Client: An arginine stands among glutamates on the helical face of my target, the KH-like domain of the GTPase Der from Nitratiruptor sp. What should a nanobody offer such a surface?

The target: TWLPTGQLNRVIKEAQIRHQIPSYKGKPVKILYATQYDTKPPKIALVMNRPEGLHFSYKRYLANVLRENFDLEGTPIILRPRKRG

The starting nanobody: QVQLQESGGGLVQAGGSLRLSCAASGRTFDIKSMGWFRQAPGKEREFVAAIRLSNGRTYDADSVKGRFAISRDNAKNTVYLQMNSLKPEDTAVYYCAASNLNTLRLSERLADYWGQGTQVTVSS

A model of the two together, with the target as the first chain:
């Protein structure tokens, strides 16, 4: 299943507002945008300023948000942090 | 374009009940979720309840859980908010909202369409 890119990014932005990503070594960590690059299961690149700061617990939170919003309960979702640039 | 029209507001005594309706018209096939928000004077607008139109699953705010119930008609163009055991603190303008996203966690940022609101006043 391909998630519409605009809807995917709206959900990711709202998720960060509801639960801010913790700072990493005193510096902010933000997901700048997301893009899906594969299906079965969905694989989503998270383009970030500091991908090394994305803890696995936050990845779990995002996966749960995506499952709820796109009706993907029980579906594995692969989130791959990537540096912008 | 989607238009949302609320109805059913009014004045009611504490402990009473009201049923709000919200009818959607226009390009309604794109709507995936609908819900209700409310705003009391001097307060921020707050989420009340939402329903996922595809499967009827609902989510209620803690402040109204057990007293309010959101539901939908068979055509999925009208949603209802049944409000029971009303308290003076439920007094607010109630707004219908709809989203193109299939979300139960509806927020002002995720809502694509809004009604003009209907006043609910609960007297003690």
């Amino acid at each position: 299943t391909w998630l519409p890119t605009g809807q995917l990014n709206r959900v990711i932005k709202e998720a960060q507002i509801r639960h801010q990503i913790p700072s990493y070594k005193g510096k902010p960590v933000k997901i700048l945008y997301a893009t899906q690059y594969d299906t079965k299961p969905p694989k989503i690149a998270l383009v970030m300023n500091r991908p090394e700061g994305l803890h696995f617990s936050y990845k779990r939170y995002l996966a749960n948000v995506l499952r709820e919003n796109f009706d993907l309960e029980g579906t594995p979702i692969i989130l791959r942090p990537r540096k912008r640039g | 374009q989607v238009q949302l029209q609320e109805s059913g507001g009014g004045l009611v005594q504490a402990g009473g009940s009201l049923r709000l309706s919200c009818a959607a018209s226009g390009r309604t096939f794109d709507i995936k979720s609908m819900g209700w928000f409310r705003q009391a004077p001097g307060k921020e607008r707050e989420f009340v309840a939402a329903i996922r139109l595809s499967n009827g699953r609902t989510y209620d705010a803690d402040s109204v859980k057990g007293r309010f119930a959101i539901s939908r008609d068979n055509a999925k163009n009208t949603v209802y908010l049944q409000m029971n055991s009303l308290k003076p603190e439920d007094t607010a303008v109630y707004y219908c909202a709809a989203s193109n996203l299939n979300t139960l966690r509806l927020s002002e940022r995720l809502a694509d369409y809004w009604g003009q609101g209907t006043q609910v006043t609960v007297s003690s």

Consultant: That is Arg10, numbering each chain sequentially, without an antibody scheme. All structures and outcomes here come from computational prediction, and real binding may differ.

Client: Every swap is in the nanobody, and the partners I name are the target's. First, in CDR3, asparagine 102 to aspartate and serine 107 to leucine. Asn102 grazes Glu68, Asn69 and Asp71; Ser107 hydrogen-bonds to Glu14. Help or hurt?

Consultant: Hurt, by prediction, and no reliable pose emerges. Aspartate may be repelled by the acidic neighbours, and leucine cannot supply serine's hydrogen bond.

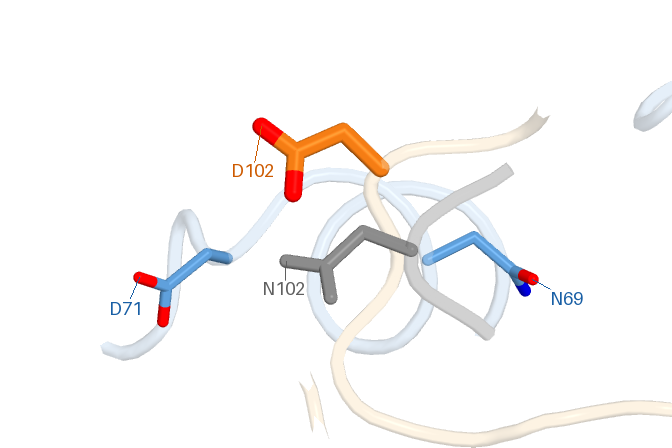
Asparagine 102 to aspartate near the target's Asn69 and Asp71, with the old side chain gray, the new orange and target residues blue. Throughout, dashed lines are the polar contacts of just the one model drawn; only those that persist from model to model count as bonds in the text.

Client: What is your verdict on asparagine 100 to phenylalanine with leucine 104 to methionine? The originals only brush Gln7 and Glu68, respectively.

Consultant: Unfavourable; predicted binding drops. The placement becomes uncertain, and such faint contacts don't explain why.

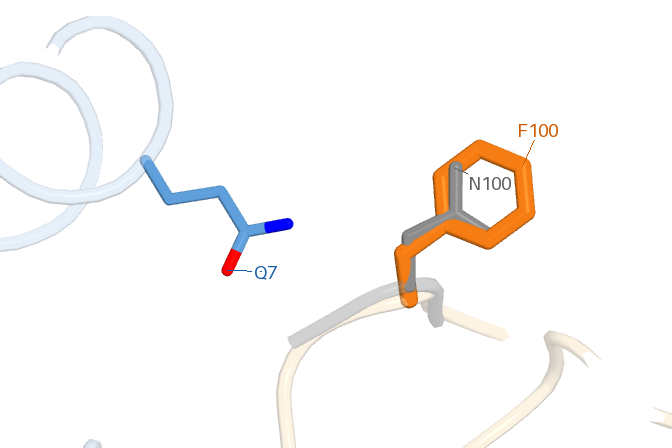
Asparagine 100 to phenylalanine beside the target's Gln7.

Client: Leu101 rests against Gln7, Arg10 and Val11. Arg105 salt-bridges Glu68, and its backbone bonds to Arg18. Would leucine 101 to tryptophan with arginine 105 to glutamine impair recognition?

Consultant: It would, in the model, leaving no trustworthy pose. Tryptophan may be too bulky, and glutamine lacks the charge to pair with Glu68.

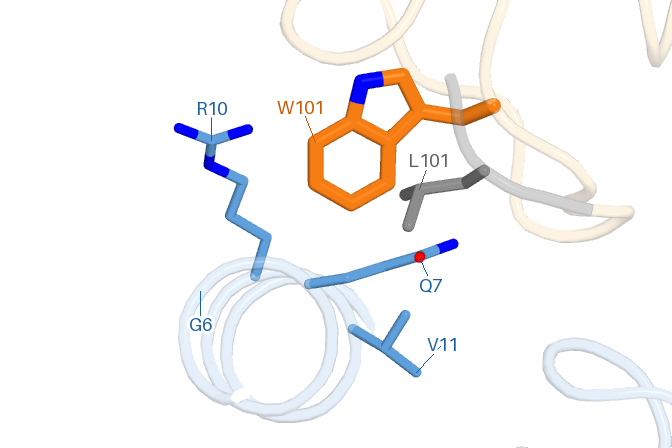
Leucine 101 to tryptophan among the target's Gln7, Arg10 and Val11.

Client: Is arginine 105 to tyrosine with leucine 110 to lysine an improvement or a regression? Arg105 has that Glu68 bridge; Leu110 lies against Arg10 and Glu14, its backbone bonded to Arg10.

Consultant: A predicted regression, without a dependable pose. Tyrosine cannot form the bridge, and lysine might put positive charge too near Arg10.

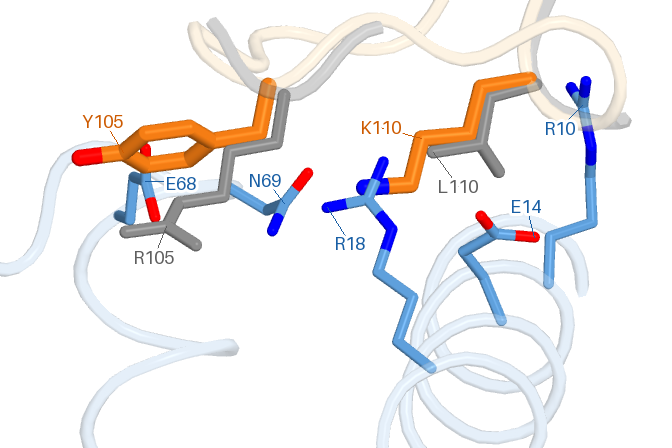
Arginine 105 to tyrosine and leucine 110 to lysine, overlaid on the earlier pose, with the target's Arg10, Glu14 and Glu68.

Client: In CDR2, Arg52 bonds to Glu68's backbone and pairs with Asp71, which Asn55 skims. Do arginine 52 to methionine and asparagine 55 to valine help or hurt?

Consultant: They are expected to hurt, and the docking is unclear. Greasy side chains probably suit this acidic loop poorly.

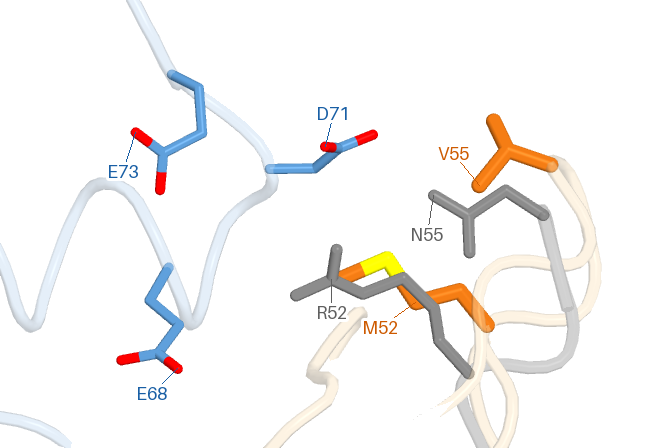
Arginine 52 to methionine and asparagine 55 to valine near the target's Glu68, Asp71 and Glu73.

Client: Your verdict on isoleucine 31 to valine with asparagine 102 to histidine? Ile31, in CDR1, has no stable partner; Asn102 grazes Glu68, Asn69 and Asp71.

Consultant: Favourable; predicted binding rises, making this the current lead. His102 bonds backbone to backbone with Asn69 and nestles against Asn69, Phe70 and Asp71. Leu101 reaches Phe70, and Leu104 and Arg109 gain backbone bonds, although the Arg52 and Arg105 salt bridges and Thr103's bond to Asn69 lapse. Val31 remains out of contact, so histidine is the likelier contributor, though untested alone.

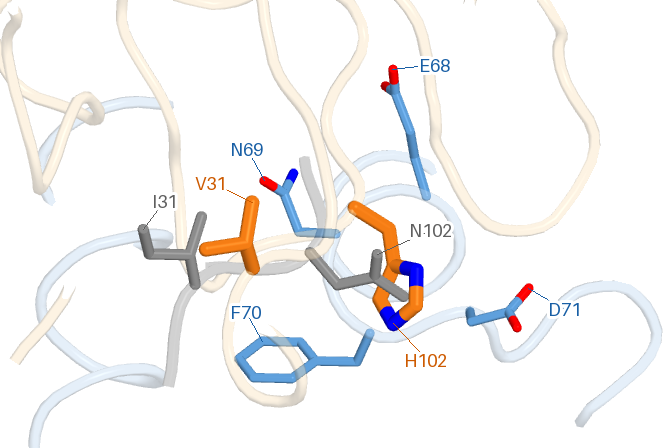
Asparagine 102 to histidine, with isoleucine 31 to valine, and the target's Asn69, Phe70 and Asp71.

Client: Thr103 now just brushes Glu68 and Asn69, while Ser107 bonds to Glu14. Threonine 103 to serine with serine 107 to threonine impairs recognition: true?

Consultant: Not true; modelled recognition improves, and both swaps join the current lead. Ser103 bonds to Asn69, and Arg105 regains its Glu68 bridge. Thr107 keeps the Glu14 bond and adds packing on Glu14 and Arg18, plausibly through its extra methyl.

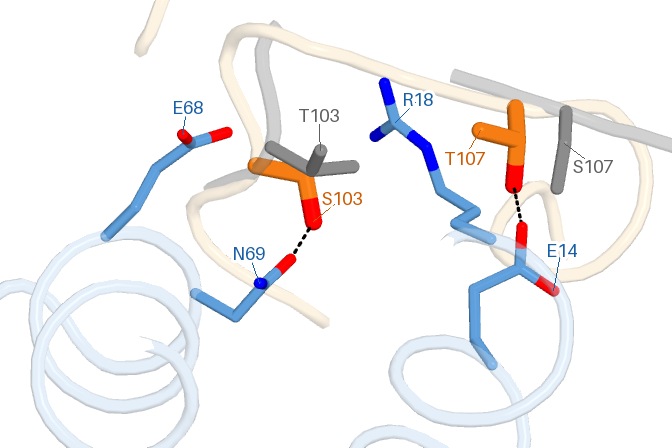
Serine 107 to threonine and threonine 103 to serine, with the target's Glu14, Arg18 and Asn69.

Client: Serine 103 to threonine with aspartate 112 to threonine: improvement or regression? Ser103 bonds to Asn69, and Asp112 salt-bridges Arg10.

Consultant: A large predicted regression, with no credible pose. Earlier designs dock with Thr103, so I suspect mainly the lost charge opposite Arg10.

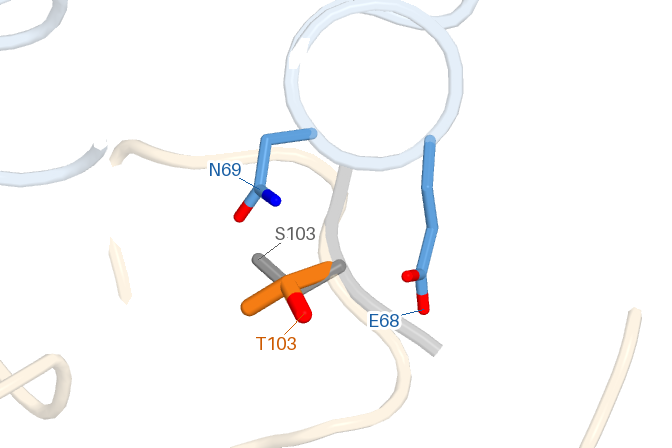
Serine 103 to threonine beside the target's Glu68 and Asn69.

Client: Do alanine 111 to valine and aspartate 112 to leucine help or hurt? Both originals hold Arg10, by a backbone bond and a salt bridge respectively.

Consultant: They hurt badly in the prediction. Both replacements hardly reach Arg10, and Arg105 loses its bridge. Asn100 picks up a hydrogen bond to Arg10, apparently a poor substitute for a charged partner.

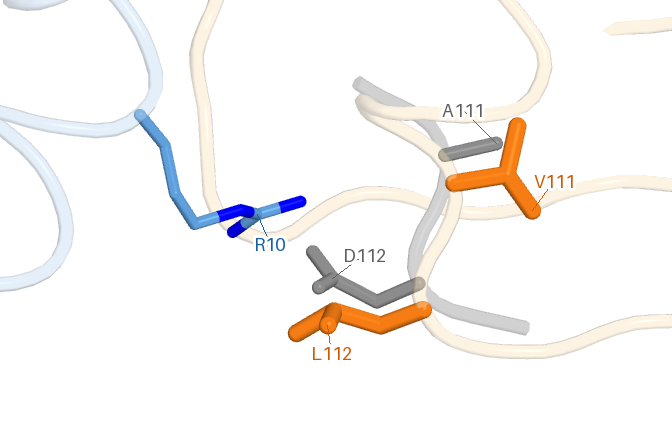
Aspartate 112 to leucine and alanine 111 to valine beside the target's Arg10.

Client: Your verdict on arginine 105 to glutamate with leucine 110 to methionine? Arg105 holds Glu68 by salt bridge, packing and backbone bond; Leu110 sits on Arg10 and Glu14.

Consultant: Strongly unfavourable; computed binding falls sharply. Glu105 leaves Glu68 to pair with Arg18, and Ser103 loses Asn69. Met110 keeps leucine's contacts and adds Val11, so the charge reversal looks more responsible. A new salt bridge need not repay a lost anchor.

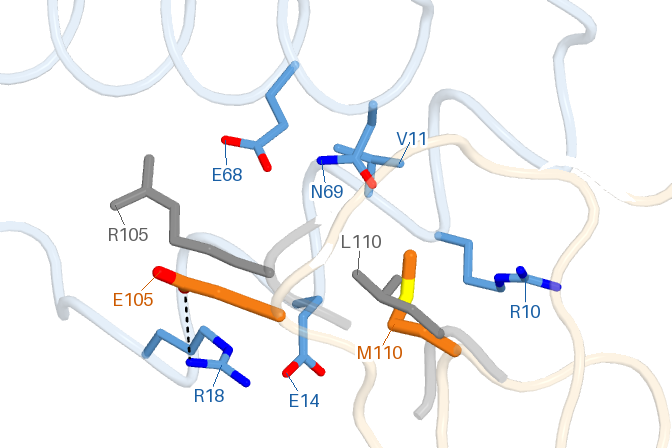
Leucine 110 to methionine and arginine 105 to glutamate, with the target's Arg10, Arg18 and Glu68.

Client: Arg57 has no regular partner; Thr107 bonds to Glu14 and touches Arg18. Would arginine 57 to lysine with threonine 107 to tyrosine impair recognition?

Consultant: Yes, predicted recognition suffers. Lys57 finds no partner either. Tyr107 packs against Glu14 and Arg18 but loses the hydrogen bond, perhaps because its hydroxyl sits too far out.

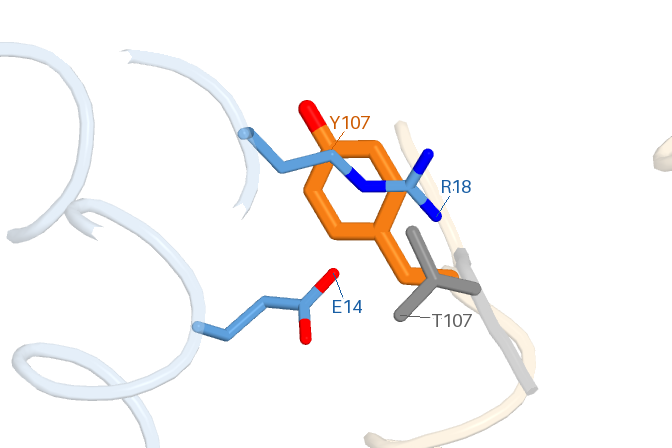
Threonine 107 to tyrosine against the target's Glu14 and Arg18.

Client: Threonine 58 to serine with asparagine 100 to lysine: improvement or regression? Thr58 makes no lasting contact, and Asn100 skims Gln7.

Consultant: A predicted improvement, and both enter the current lead. The contacts are essentially unchanged and offer no explanation.

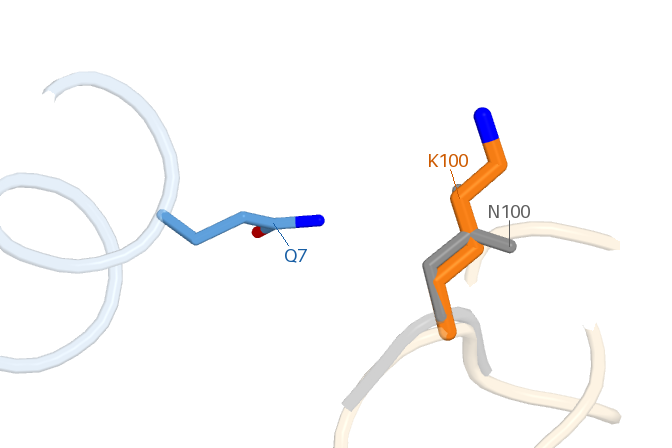
Asparagine 100 to lysine near the target's Gln7.

Client: Leu104's backbone bonds to Glu68, and Asp112 pairs with Arg10. Do leucine 104 to valine and aspartate 112 to glycine help or hurt?

Consultant: They are predicted to hurt greatly. Gly112 lets go of Arg10, Val104 scarcely meets Glu68, and Arg105 loses its bonds there. Arg57 and Ser103 engage Glu68 instead, seemingly too little to offset disrupting two anchors.

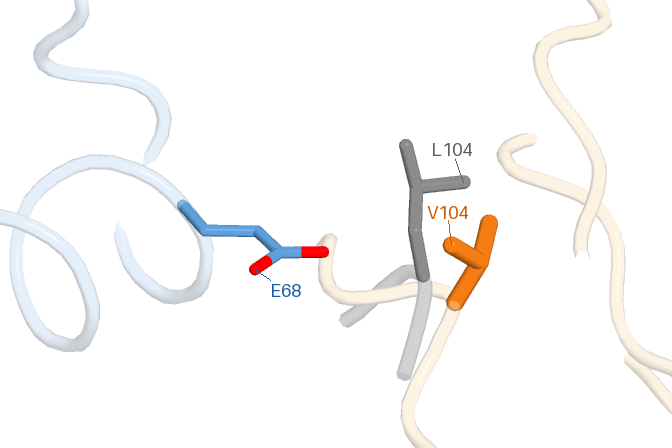
Leucine 104 to valine beside the target's Glu68.

Client: Your verdict on arginine 52 to histidine with lysine 100 to histidine? Arg52 now bridges Asp71 and Glu73 and bonds to Glu68's backbone; Lys100 grazes Gln7.

Consultant: Very unfavourable; expected binding plunges. His100 still grazes Gln7, but His52 holds nothing, and Leu110 slips off Arg10. Shorter and mostly uncharged, histidine probably cannot span the acidic loop.

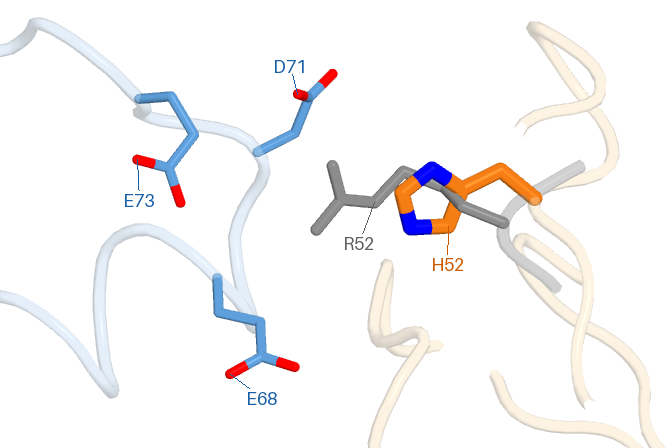
Arginine 52 to histidine near the target's Glu68, Asp71 and Glu73.

Client: Ser103 bonds to Asn69, and Leu104's backbone to Glu68. Serine 103 to asparagine with leucine 104 to asparagine impairs recognition: true?

Consultant: True, and severely in the model. Asn103 keeps the Asn69 bond and adds packing, but positions 104 and 105 lose their bonds to Glu68. Leucine may help shape this stretch, since backbone bonds can depend on side chains.

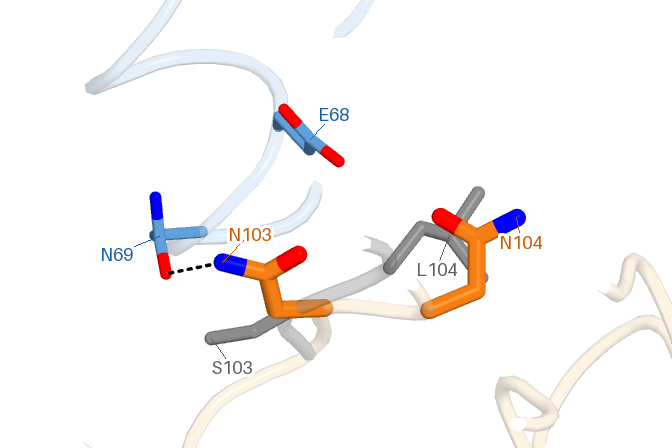
Serine 103 to asparagine and leucine 104 to asparagine by the target's Glu68 and Asn69.

Client: Serine 54 to asparagine with asparagine 55 to serine: improvement or regression? Ser54 brushes Asp71; Asn55 now has no consistent partner.

Consultant: An improvement, as computed, giving a new current lead. Asn54 hydrogen-bonds to Asp71, presumably through its longer reach, and Arg57 gains a salt bridge to Glu73. Ser55 stays unengaged.

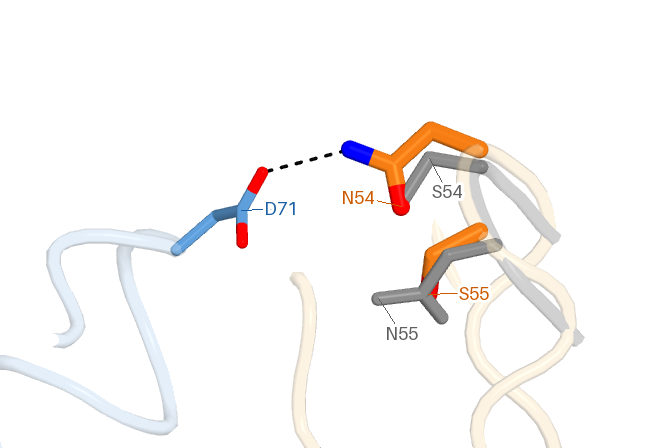
Serine 54 to asparagine and asparagine 55 to serine near the target's Asp71.

Client: Do arginine 52 to leucine and arginine 57 to serine help or hurt? Arg52 holds Glu68, Asp71 and Glu73; Arg57 pairs with Glu73.

Consultant: They hurt heavily, by prediction. Neither replacement keeps contact, and Leu104 and Arg105 lose their backbone bonds to Glu68. That suggests CDR2's positive charges also help seat CDR3.

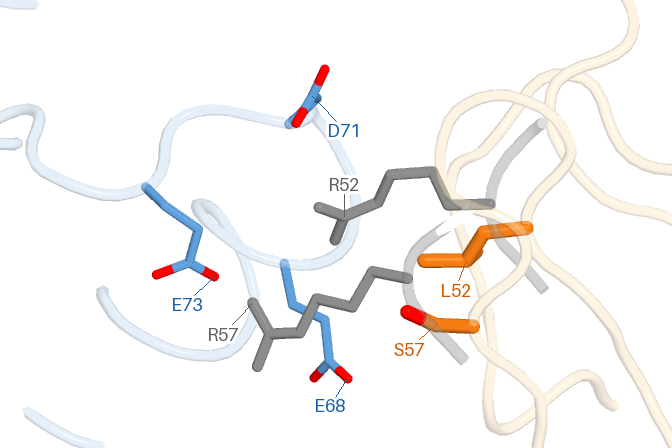
Arginine 52 to leucine and arginine 57 to serine opposite the target's Glu68, Asp71 and Glu73.

Client: Which design comes out best?

Consultant: The current lead, carrying Val31, Asn54, Ser55, Ser58, Lys100, His102, Ser103 and Thr107. Its predicted binding far exceeds the start's, with a confidently modelled interface.

Its sequence: QVQLQESGGGLVQAGGSLRLSCAASGRTFDVKSMGWFRQAPGKEREFVAAIRLNSGRSYDADSVKGRFAISRDNAKNTVYLQMNSLKPEDTAVYYCAASKLHSLRLTERLADYWGQGTQVTVSS

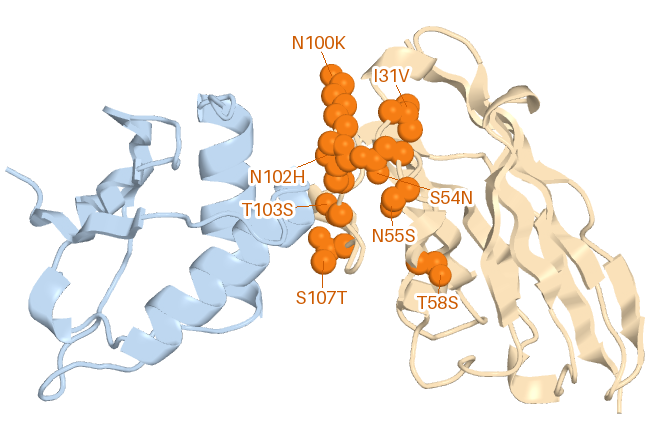
The final complex, target pale blue and nanobody pale orange, with side chains changed from the start as orange spheres.

Client: So what does this target want?

Consultant: The predictions favour complementary charges at both ends of the site: the binder's Asp112 against the target's Arg10, Arg109 against Glu14, and Arg52 and Arg57, aided by Asn54, against the Asp71 and Glu73 loop. Between them, the binder's His102, Leu104 and Arg105 make backbone bonds to the target's Glu68 and Asn69. Small hydroxyl side chains suit 103 and 107, bonding to Asn69 and Glu14, while leucines at 101 and 110 supply packing along the target's helix.

Since every step pairs two swaps, individual roles remain inferences. Still, the predictions argue against removing the charge at 52, 105 or 112, replacing Leu104, placing an acid at 102, or putting bulky side chains at 101 or 107.